Designing a minibinder against an actinomycete N-acetyltransferase domain

The target is an N-acetyltransferase domain-containing protein from Actinomycetes. Its site spans helices, strands and loops, mixing hydrophobic patches with charged side chains.

Target sequence: MVRLARDTDLPAFLSLAAEVEHWFGPMVDDPGFTDAVRRGIAGATALVADGPGPLGALLFGGTAPVHKVHWLVVGERARGTGVGRALLAESLRRFVRPPATVEVVTFGPDHPGAVTSGARAFYTALGFTPGEPAAPGPEGGSRQVYRLRVS

The starting binder has 67 residues: SKRREYLEAFDRMDRVLDSDASAREKREAARRFFLRVRELFAGDPPSEFYNELYFYFFDRLFGAAIV

Computed backbone of the complex, before any changes:
């Protein structure tokens, strides 16, 4: 079940972040990451997918009519099971009033994670289209903007 | 003024993020920037404007999208 995150969900965000630091760079030990999660919780723009252990989480932002998914991580055991789609769908339902655009930055085409994760295909299947390159992550890997128009 | 000092701190951090600096150096630059913001505004940034700038840098340091 996808719901608004609460203060007690911070450990879930840290657990998910620990799983993906090898793709995206350090998070768990950086107070800046923890502060961002707390800001998202306080602003009611953070979502979690409940299960036995944390299944996934999302931080939403931007300014209408251009919204952003700042962070969307599905736990390794939950990938390919519809959790990412559920988190995104709920974020659109709660936060987006059409007409609008939603942006997410994911792996660029030559990032090792692009081939192994299927993230680019996932966003394409949901109707996102590829946009401009984004700045490389702290891991040095290429990133790319994907956009969804919501009519 | 606080605005000028903020913009100068922003520029210093942004230059490091756009450079060939190591990931550690980029995180150090971001840490220094957010500490400076806390000094200038006596704590957390108080407005949506500063939260949007915060998440601008968040995306470059911590952004992740994997499903």
């Amino acid at each position: 079940m996808v719901r608004l995150a609460r203060d007690t969900d911070l450990p879930a965000f840290l657990s998910l972040a620990a799983e993906v630091e090898h793709w995206f760079g350090p998070m768990v030990d950086d107070p800046g990451f923890t502060d961002a999660v707390r800001r998202g919780i306080a602003g009611a723009t953070a979502l979690v997918a409940d299960g036995p252990g944390p299944l996934g989480a999302l931080l939403f932002g931007g300014t209408a009519p251009v919204h952003k998914v700042h962070w969307l991580v599905v736990g390794e055991r939950a990938r390919g099971t519809g959790v990412g789609r559920a988190l995104l769908a709920e974020s659109l339902r709660r936060f987006v009033r059409p007409p609008a655009t939603v942006e997410v930055v994911t792996f660029g085409p030559d990032h090792p994670g692009a081939v192994t994760s299927g993230a680019r295909a996932f966003y394409t299947a949901l109707g996102f289209t590829p946009g401009e390159p984004a700045a490389p992550g702290p891991e040095g890997g290429s990133r790319q903007v994907y956009r969804l128009r919501v009519s | 003024s606080k605005r000028r000092e903020y913009l100068e701190a922003f520029d210093r951090m942004d230059r490091v993020l756009d450079s060939d600096a190591s990931a550690r150096e980029k995180r150090e630059a971001a840490r220094r920037f957010f500490l400076r913001v806390r000094e200038l505004f006596a704590g957390d940034p108080p407005s949506e404007f500063y939260n949007e700038l915060y998440f601008y840098f968040f995306d470059r340091l911590f952004g992740a999208a994997i499903v």

Nothing here is measured: all structures and binding effects are computed predictions. Each mutant builds on the working design, the best so far, and replaced residues always belong to the binder.

1. Do isoleucine in place of Leu40, phenylalanine in place of Tyr54 and valine in place of Leu61 strengthen the binder's hold? Result: yes, predicted binding is far stronger, and all three are kept. In helix 3, position 54 gives up hydrogen bonding to the target backbone and rests against target Asp35, Ala36 and Arg39, suggesting that a plain ring suffices. Ile40 has no steady contact, and Val61 only grazes the target. Binder Arg27 switches its salt bridge from target Asp30 to Glu139. No single replacement can be credited.

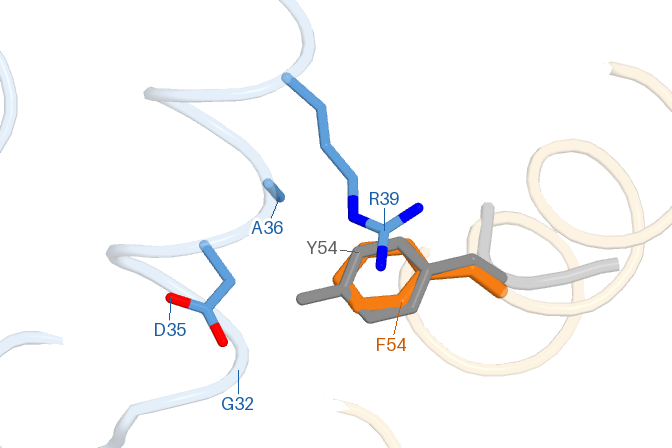
Phenylalanine (orange) in place of Tyr54 (gray), with target Gly32, Asp35, Ala36 and Arg39 (blue). Here and below, any dashes link polar atoms that lie close in one sampled model; the description keeps to bonds found in a majority of the models.

2. Is there any benefit from glutamate in place of Arg32, aspartate in place of Asn51 and valine in place of Ile66? Result: none; they are a large predicted liability. Arg32 has no steady contact, but Asn51 hydrogen-bonds to target Arg39, and Ile66, on the binder's strand, nestles against target Val20, Trp23 and Phe24. The mutant cannot be placed reliably, so its contacts are unknown.

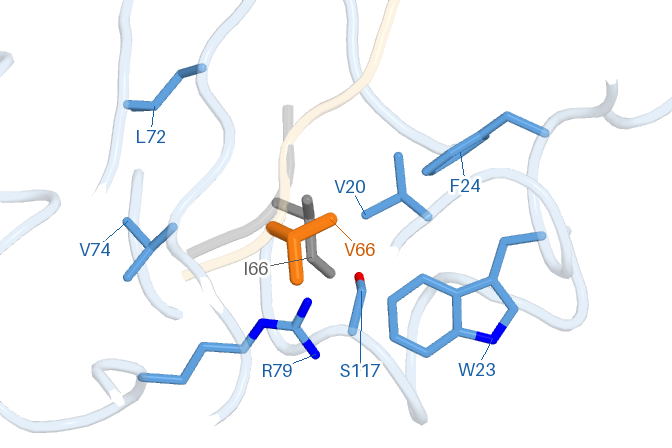
Valine in place of Ile66, with target Val20, Trp23 and Phe24.

3. Can a mutant with asparagine in place of Arg31, isoleucine in place of Leu35 and lysine in place of Arg38 out-bind the working design? Result: no, it is predicted to fall far short. In helix 2, Arg31 and Leu35 lean on target Pro31, while binder Arg38 pairs with target Asp35. No replacement keeps a steady contact, perhaps because each has less reach.

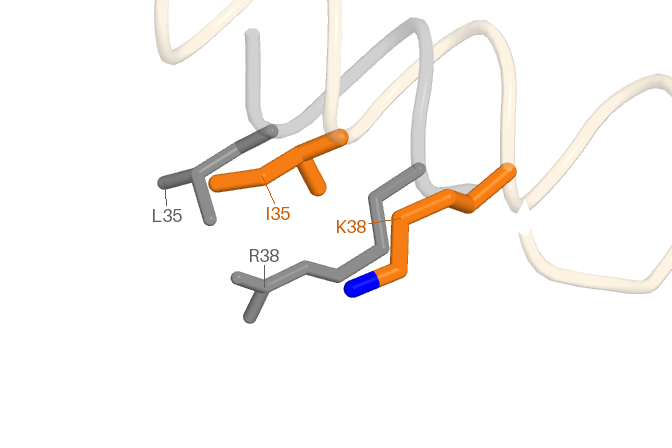
Lysine in place of Arg38 and isoleucine in place of Leu35, with the old binder overlaid on the new pose.

4. Are aspartate in place of Asn51 and valine in place of Ile66 affinity-enhancing, reducing or neutral? Result: strongly affinity-reducing in the prediction. Again no dependable bound arrangement emerges, so the loss does not require binder Glu32. Valine may underfill the hydrophobic patch, but its effect is entangled with the new charge at 51.

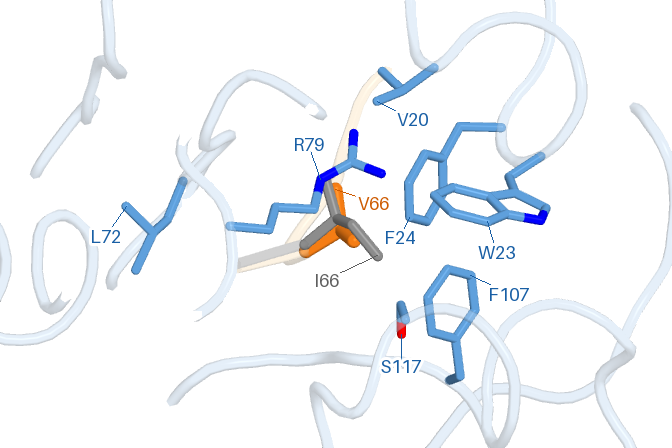
Valine in place of Ile66, with target Val20, Phe24 and Phe107.

5. Do arginine in place of Lys26 and histidine in place of Arg31 cost any binding? Result: yes, much predicted binding is lost. Position 26 still meets target Pro138, and His31 trades packing against target Pro31 for a hydrogen bond to target Asp30. Binder Arg27 loses its salt bridge to target Glu139, which may contribute.

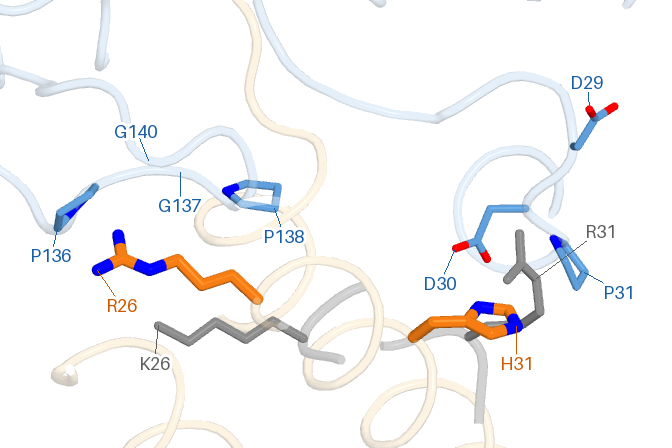
Histidine in place of Arg31 and arginine in place of Lys26, with target Asp30, Pro31 and Pro138.

6. Do lysine in place of Glu52 and arginine in place of Phe55 tighten the hold? Result: no, modelled binding is far weaker. In helix 3, Glu52 hydrogen-bonds to target Thr63, and Phe55 lies against target Ala36, Arg39 and His70. The mutant's placement is uncertain, but added positive charge near target Arg39 may be repelled.

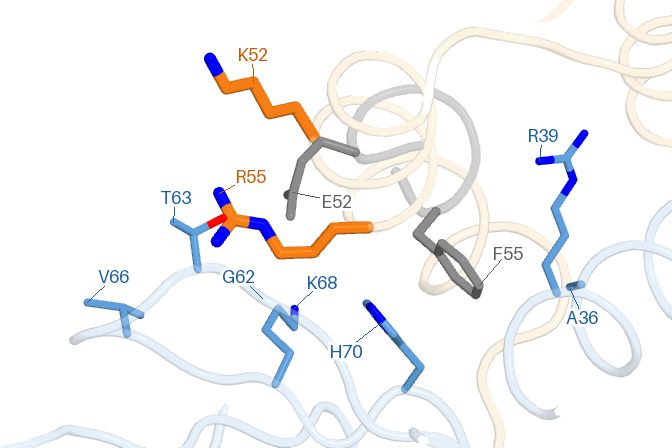
Arginine in place of Phe55 and lysine in place of Glu52, with target Arg39, Thr63, Lys68 and His70.

7. Does any benefit come from glycine in place of Ala30 and aspartate in place of Asn51? Result: none; the pair is a large computed liability. Asp51 turns a hydrogen bond with target Arg39 into a salt bridge, which does not explain the loss. Position 30 has no steady contact, but glycine may loosen helix 2, which loses contacts with target Pro138 and Glu139.

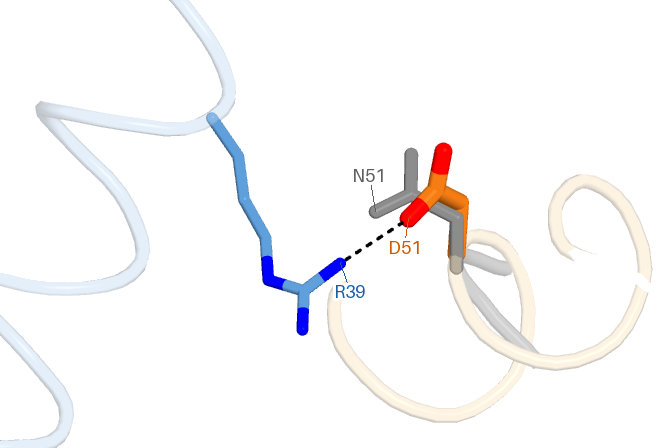
Aspartate in place of Asn51, with target Arg39.

8. With alanine in place of Arg31 and arginine in place of Phe54, can the mutant out-bind the working design? Result: no, its predicted binding falls far short. No trustworthy complex emerges. Alanine removes most of a side chain touching target Pro31, and arginine brings positive charge where a ring meets target Arg39; either could hurt.

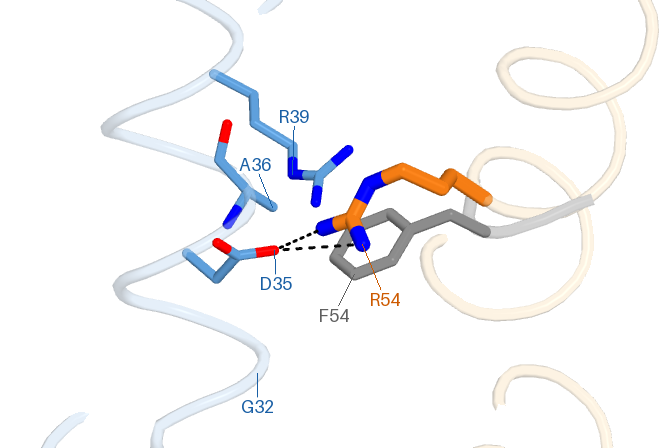
Arginine in place of Phe54, with target Asp35, Ala36 and Arg39.

9. Do leucine in place of Phe34 and aspartate in place of Phe58 count as affinity-enhancing, reducing or neutral? Result: affinity-reducing, by a large predicted margin. Phe34 covers target Gly32, while Phe58 sits among target Phe33, Ala36, Leu59, His70 and Trp71. The new contacts are uncertain, but burying a carboxylate in that largely hydrophobic pocket is probably costly.

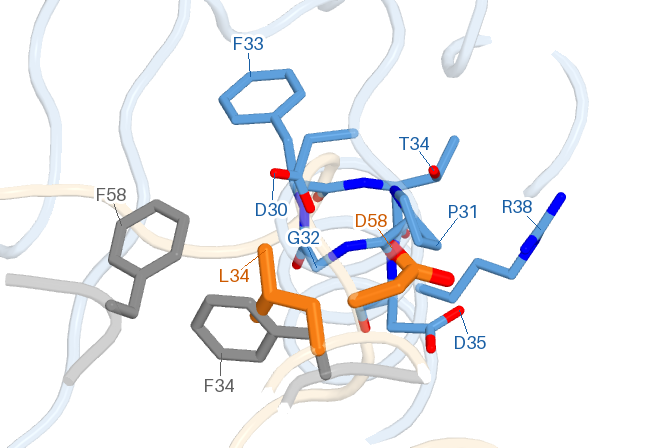
Aspartate in place of Phe58 and leucine in place of Phe34, overlaid on the earlier pose, with target Gly32 and Phe33.

10. Do alanine in place of Met13 and glutamate in place of Phe41 cost anything? Result: no, predicted binding improves, and both join the working design. Neither old residue touches the target steadily, nor does Ala13 in helix 1. Glu41, in helix 2, forms a salt bridge with target Arg39, a plausible but unisolated source of the gain.

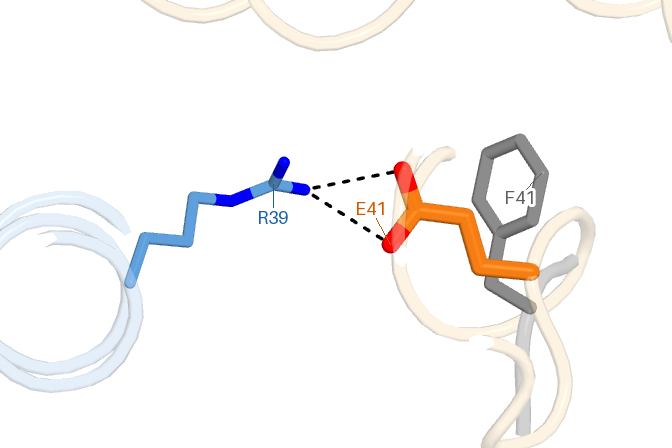
Glutamate in place of Phe41, with target Arg39.

11. Do serine in place of Tyr50 and isoleucine in place of Phe57 strengthen the hold? Result: yes, computed binding strengthens, and both are carried forward. Neither old helix 3 ring has a steady contact; afterwards Ser50 merely brushes target Arg39, and Ile57 stays unengaged. The contacts do not explain the gain.

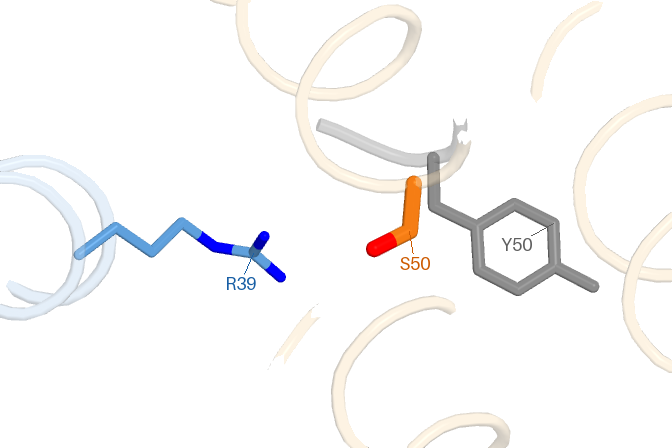
Serine in place of Tyr50, with target Arg39.

12. Is there any benefit from phenylalanine in place of Val61 and methionine in place of Ala65? Result: none; they are a predicted liability. Position 61 still meets target Pro138. On the strand, Met65 keeps alanine's partners, target Thr106 and Tyr123, and adds target Val69 through Leu72. Yet binder Ala23 and Lys26 leave the target's Pro138 loop, so the extra bulk may shift the binder.

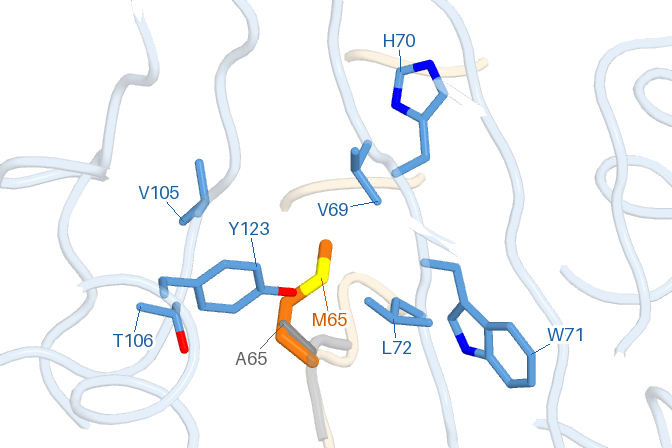
Methionine in place of Ala65, with target Trp71, Leu72, Thr106 and Tyr123.

13. Can a mutant with glycine in place of both Ala42 and Phe55 out-bind the working design? Result: no, the prediction is a tie. Loop position 42 has no steady contact either way. Position 55 loses target Ala36 and Arg39 and only skims target His70. New contacts, including binder Glu48 and Glu52 against target Thr63, may compensate.

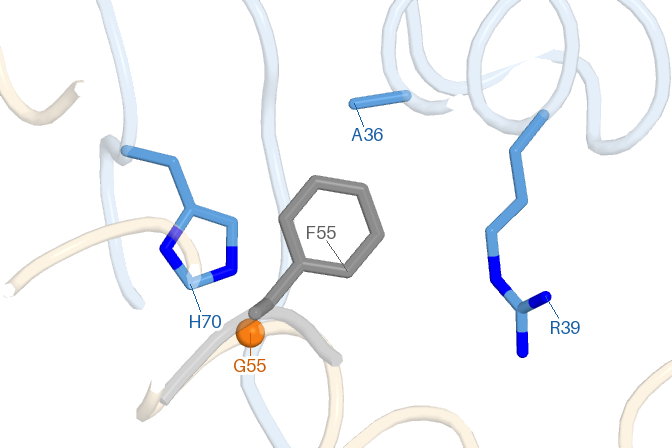
Glycine in place of Phe55, with target Ala36, Arg39 and His70.

14. Are aspartate in place of Ser50 and tryptophan in place of Asp59 affinity-enhancing, reducing or neutral? Result: affinity-reducing, as modelled. Position 50 loses its faint touch on target Arg39. Trp59, in helix 3, reaches target Val105, Ala134 and Arg143 but forfeits aspartate's hydrogen bond to target His70, which may matter more than added packing.

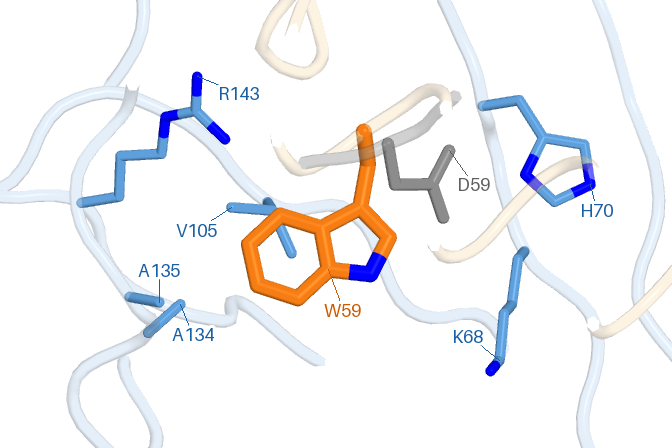
Tryptophan in place of Asp59, with target His70, Val105, Ala134 and Arg143.

15. Do valine in place of Ala23, leucine in place of Arg27 and tryptophan in place of Glu41 cost any binding? Result: no, predicted binding roughly holds, and the working design stays. Salt bridges to target Glu139 and Arg39 vanish. Val23 and Leu27 still touch target Pro138, and Leu27 also target Pro26, so nonpolar contact with these prolines may offset the loss.

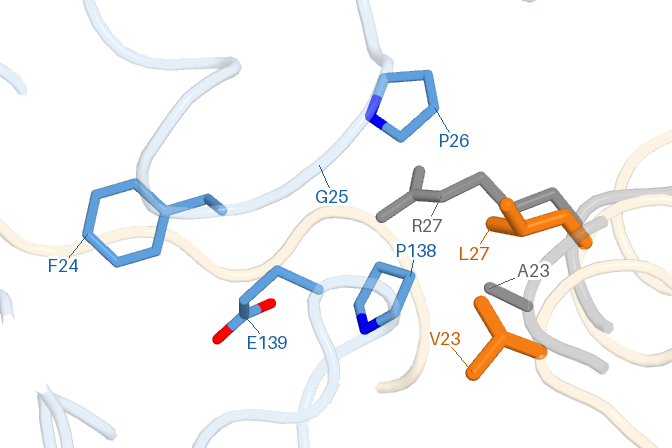
Leucine in place of Arg27 and valine in place of Ala23, with target Pro26, Pro138 and Glu139.

16. Do phenylalanine in place of Tyr6, leucine in place of Phe55 and asparagine in place of Phe62 strengthen the hold? Result: no, expected binding stays about level, and none is kept. Position 6 has no steady contact, and Leu55 retains only target His70. At the end of helix 3, Asn62 exchanges packing against target Met27, Asp30, Gly32 and Phe33 for a hydrogen bond to that aspartate, possibly an even trade.

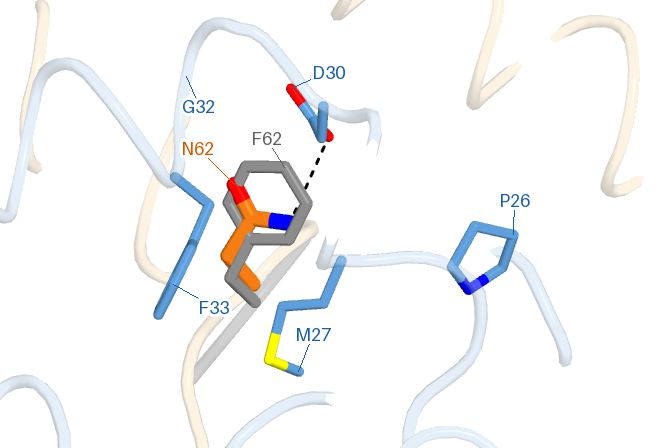
Asparagine in place of Phe62, with target Met27, Asp30 and Phe33.

17. Does any benefit come from histidine in place of Arg31 and asparagine in place of Phe34? Result: no predicted benefit or harm, and neither is kept. Contacts with target Pro31 and Gly32 fade, and a hydrogen bond to the backbone of target Asp29 disappears. These contacts seem dispensable here, which cautions against blaming His31 alone for mutant 5.

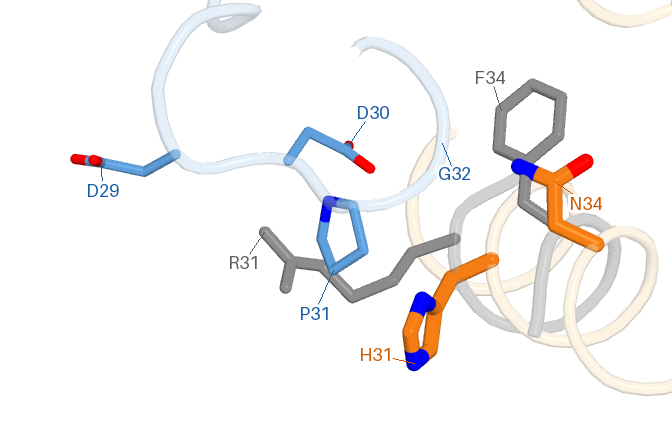
Histidine in place of Arg31 and asparagine in place of Phe34, with target Asp29, Pro31 and Gly32.

18. Do valine in place of Phe55 and lysine in place of Phe62 cost anything? Result: yes, predicted binding drops. Val55 keeps only target His70. Lys62 gains a salt bridge to target Asp30 and a hydrogen bond to the backbone of target Pro26, but leaves target Met27, Gly32 and Phe33. Partly burying its charge may be costly, or branched valine may suit the helix poorly.

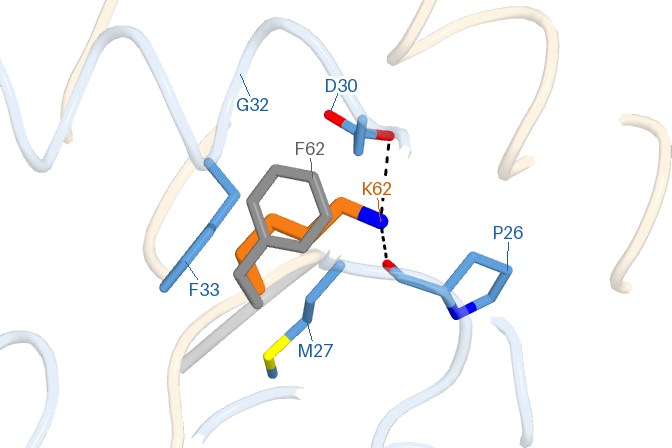
Lysine in place of Phe62, with target Pro26, Asp30 and Phe33.

The best design overall is mutant 11, which also carries the replacements of mutants 1 and 10 and is predicted, with a confidently modelled interface, to bind far better than the start: SKRREYLEAFDRADRVLDSDASAREKREAARRFFLRVREIEAGDPPSEFSNELFFYIFDRVFGAAIV

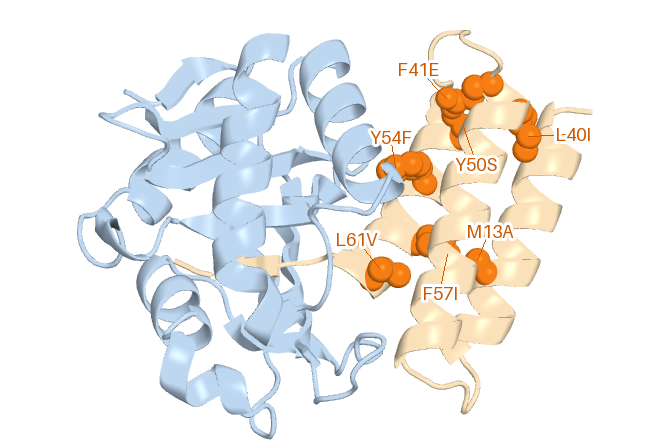
The final complex, with the target pale blue, the binder pale orange and side chains that differ from the start as orange spheres.

The predictions favor a binder whose helix 3 sets Phe54 against target Ala36 and Arg39, and Phe58 against target Phe33 and Trp71. Neutral Asn51 hydrogen-bonds to target Arg39, and Asp59 to target His70. The binder's strand pairs with the backbone of target Leu72 and Val74, with small Ala65 beside hydrophobic Ile66. Helix 2 adds Arg27, Arg38 and Glu41 opposite target Glu139, Asp35 and Arg39, although each salt bridge disappears in a mutant that ties.

Binder positions 55 and 62 tolerate some smaller, uncharged residues. Since every replacement comes with others, the warnings are inferences: the predictions disfavor positive charge at binder positions 54, 55 and 62, aspartate at 51 or 58, extra bulk at 59 or 65, a shorter side chain at 66, and giving up the contacts of 31, 35 and 38 together.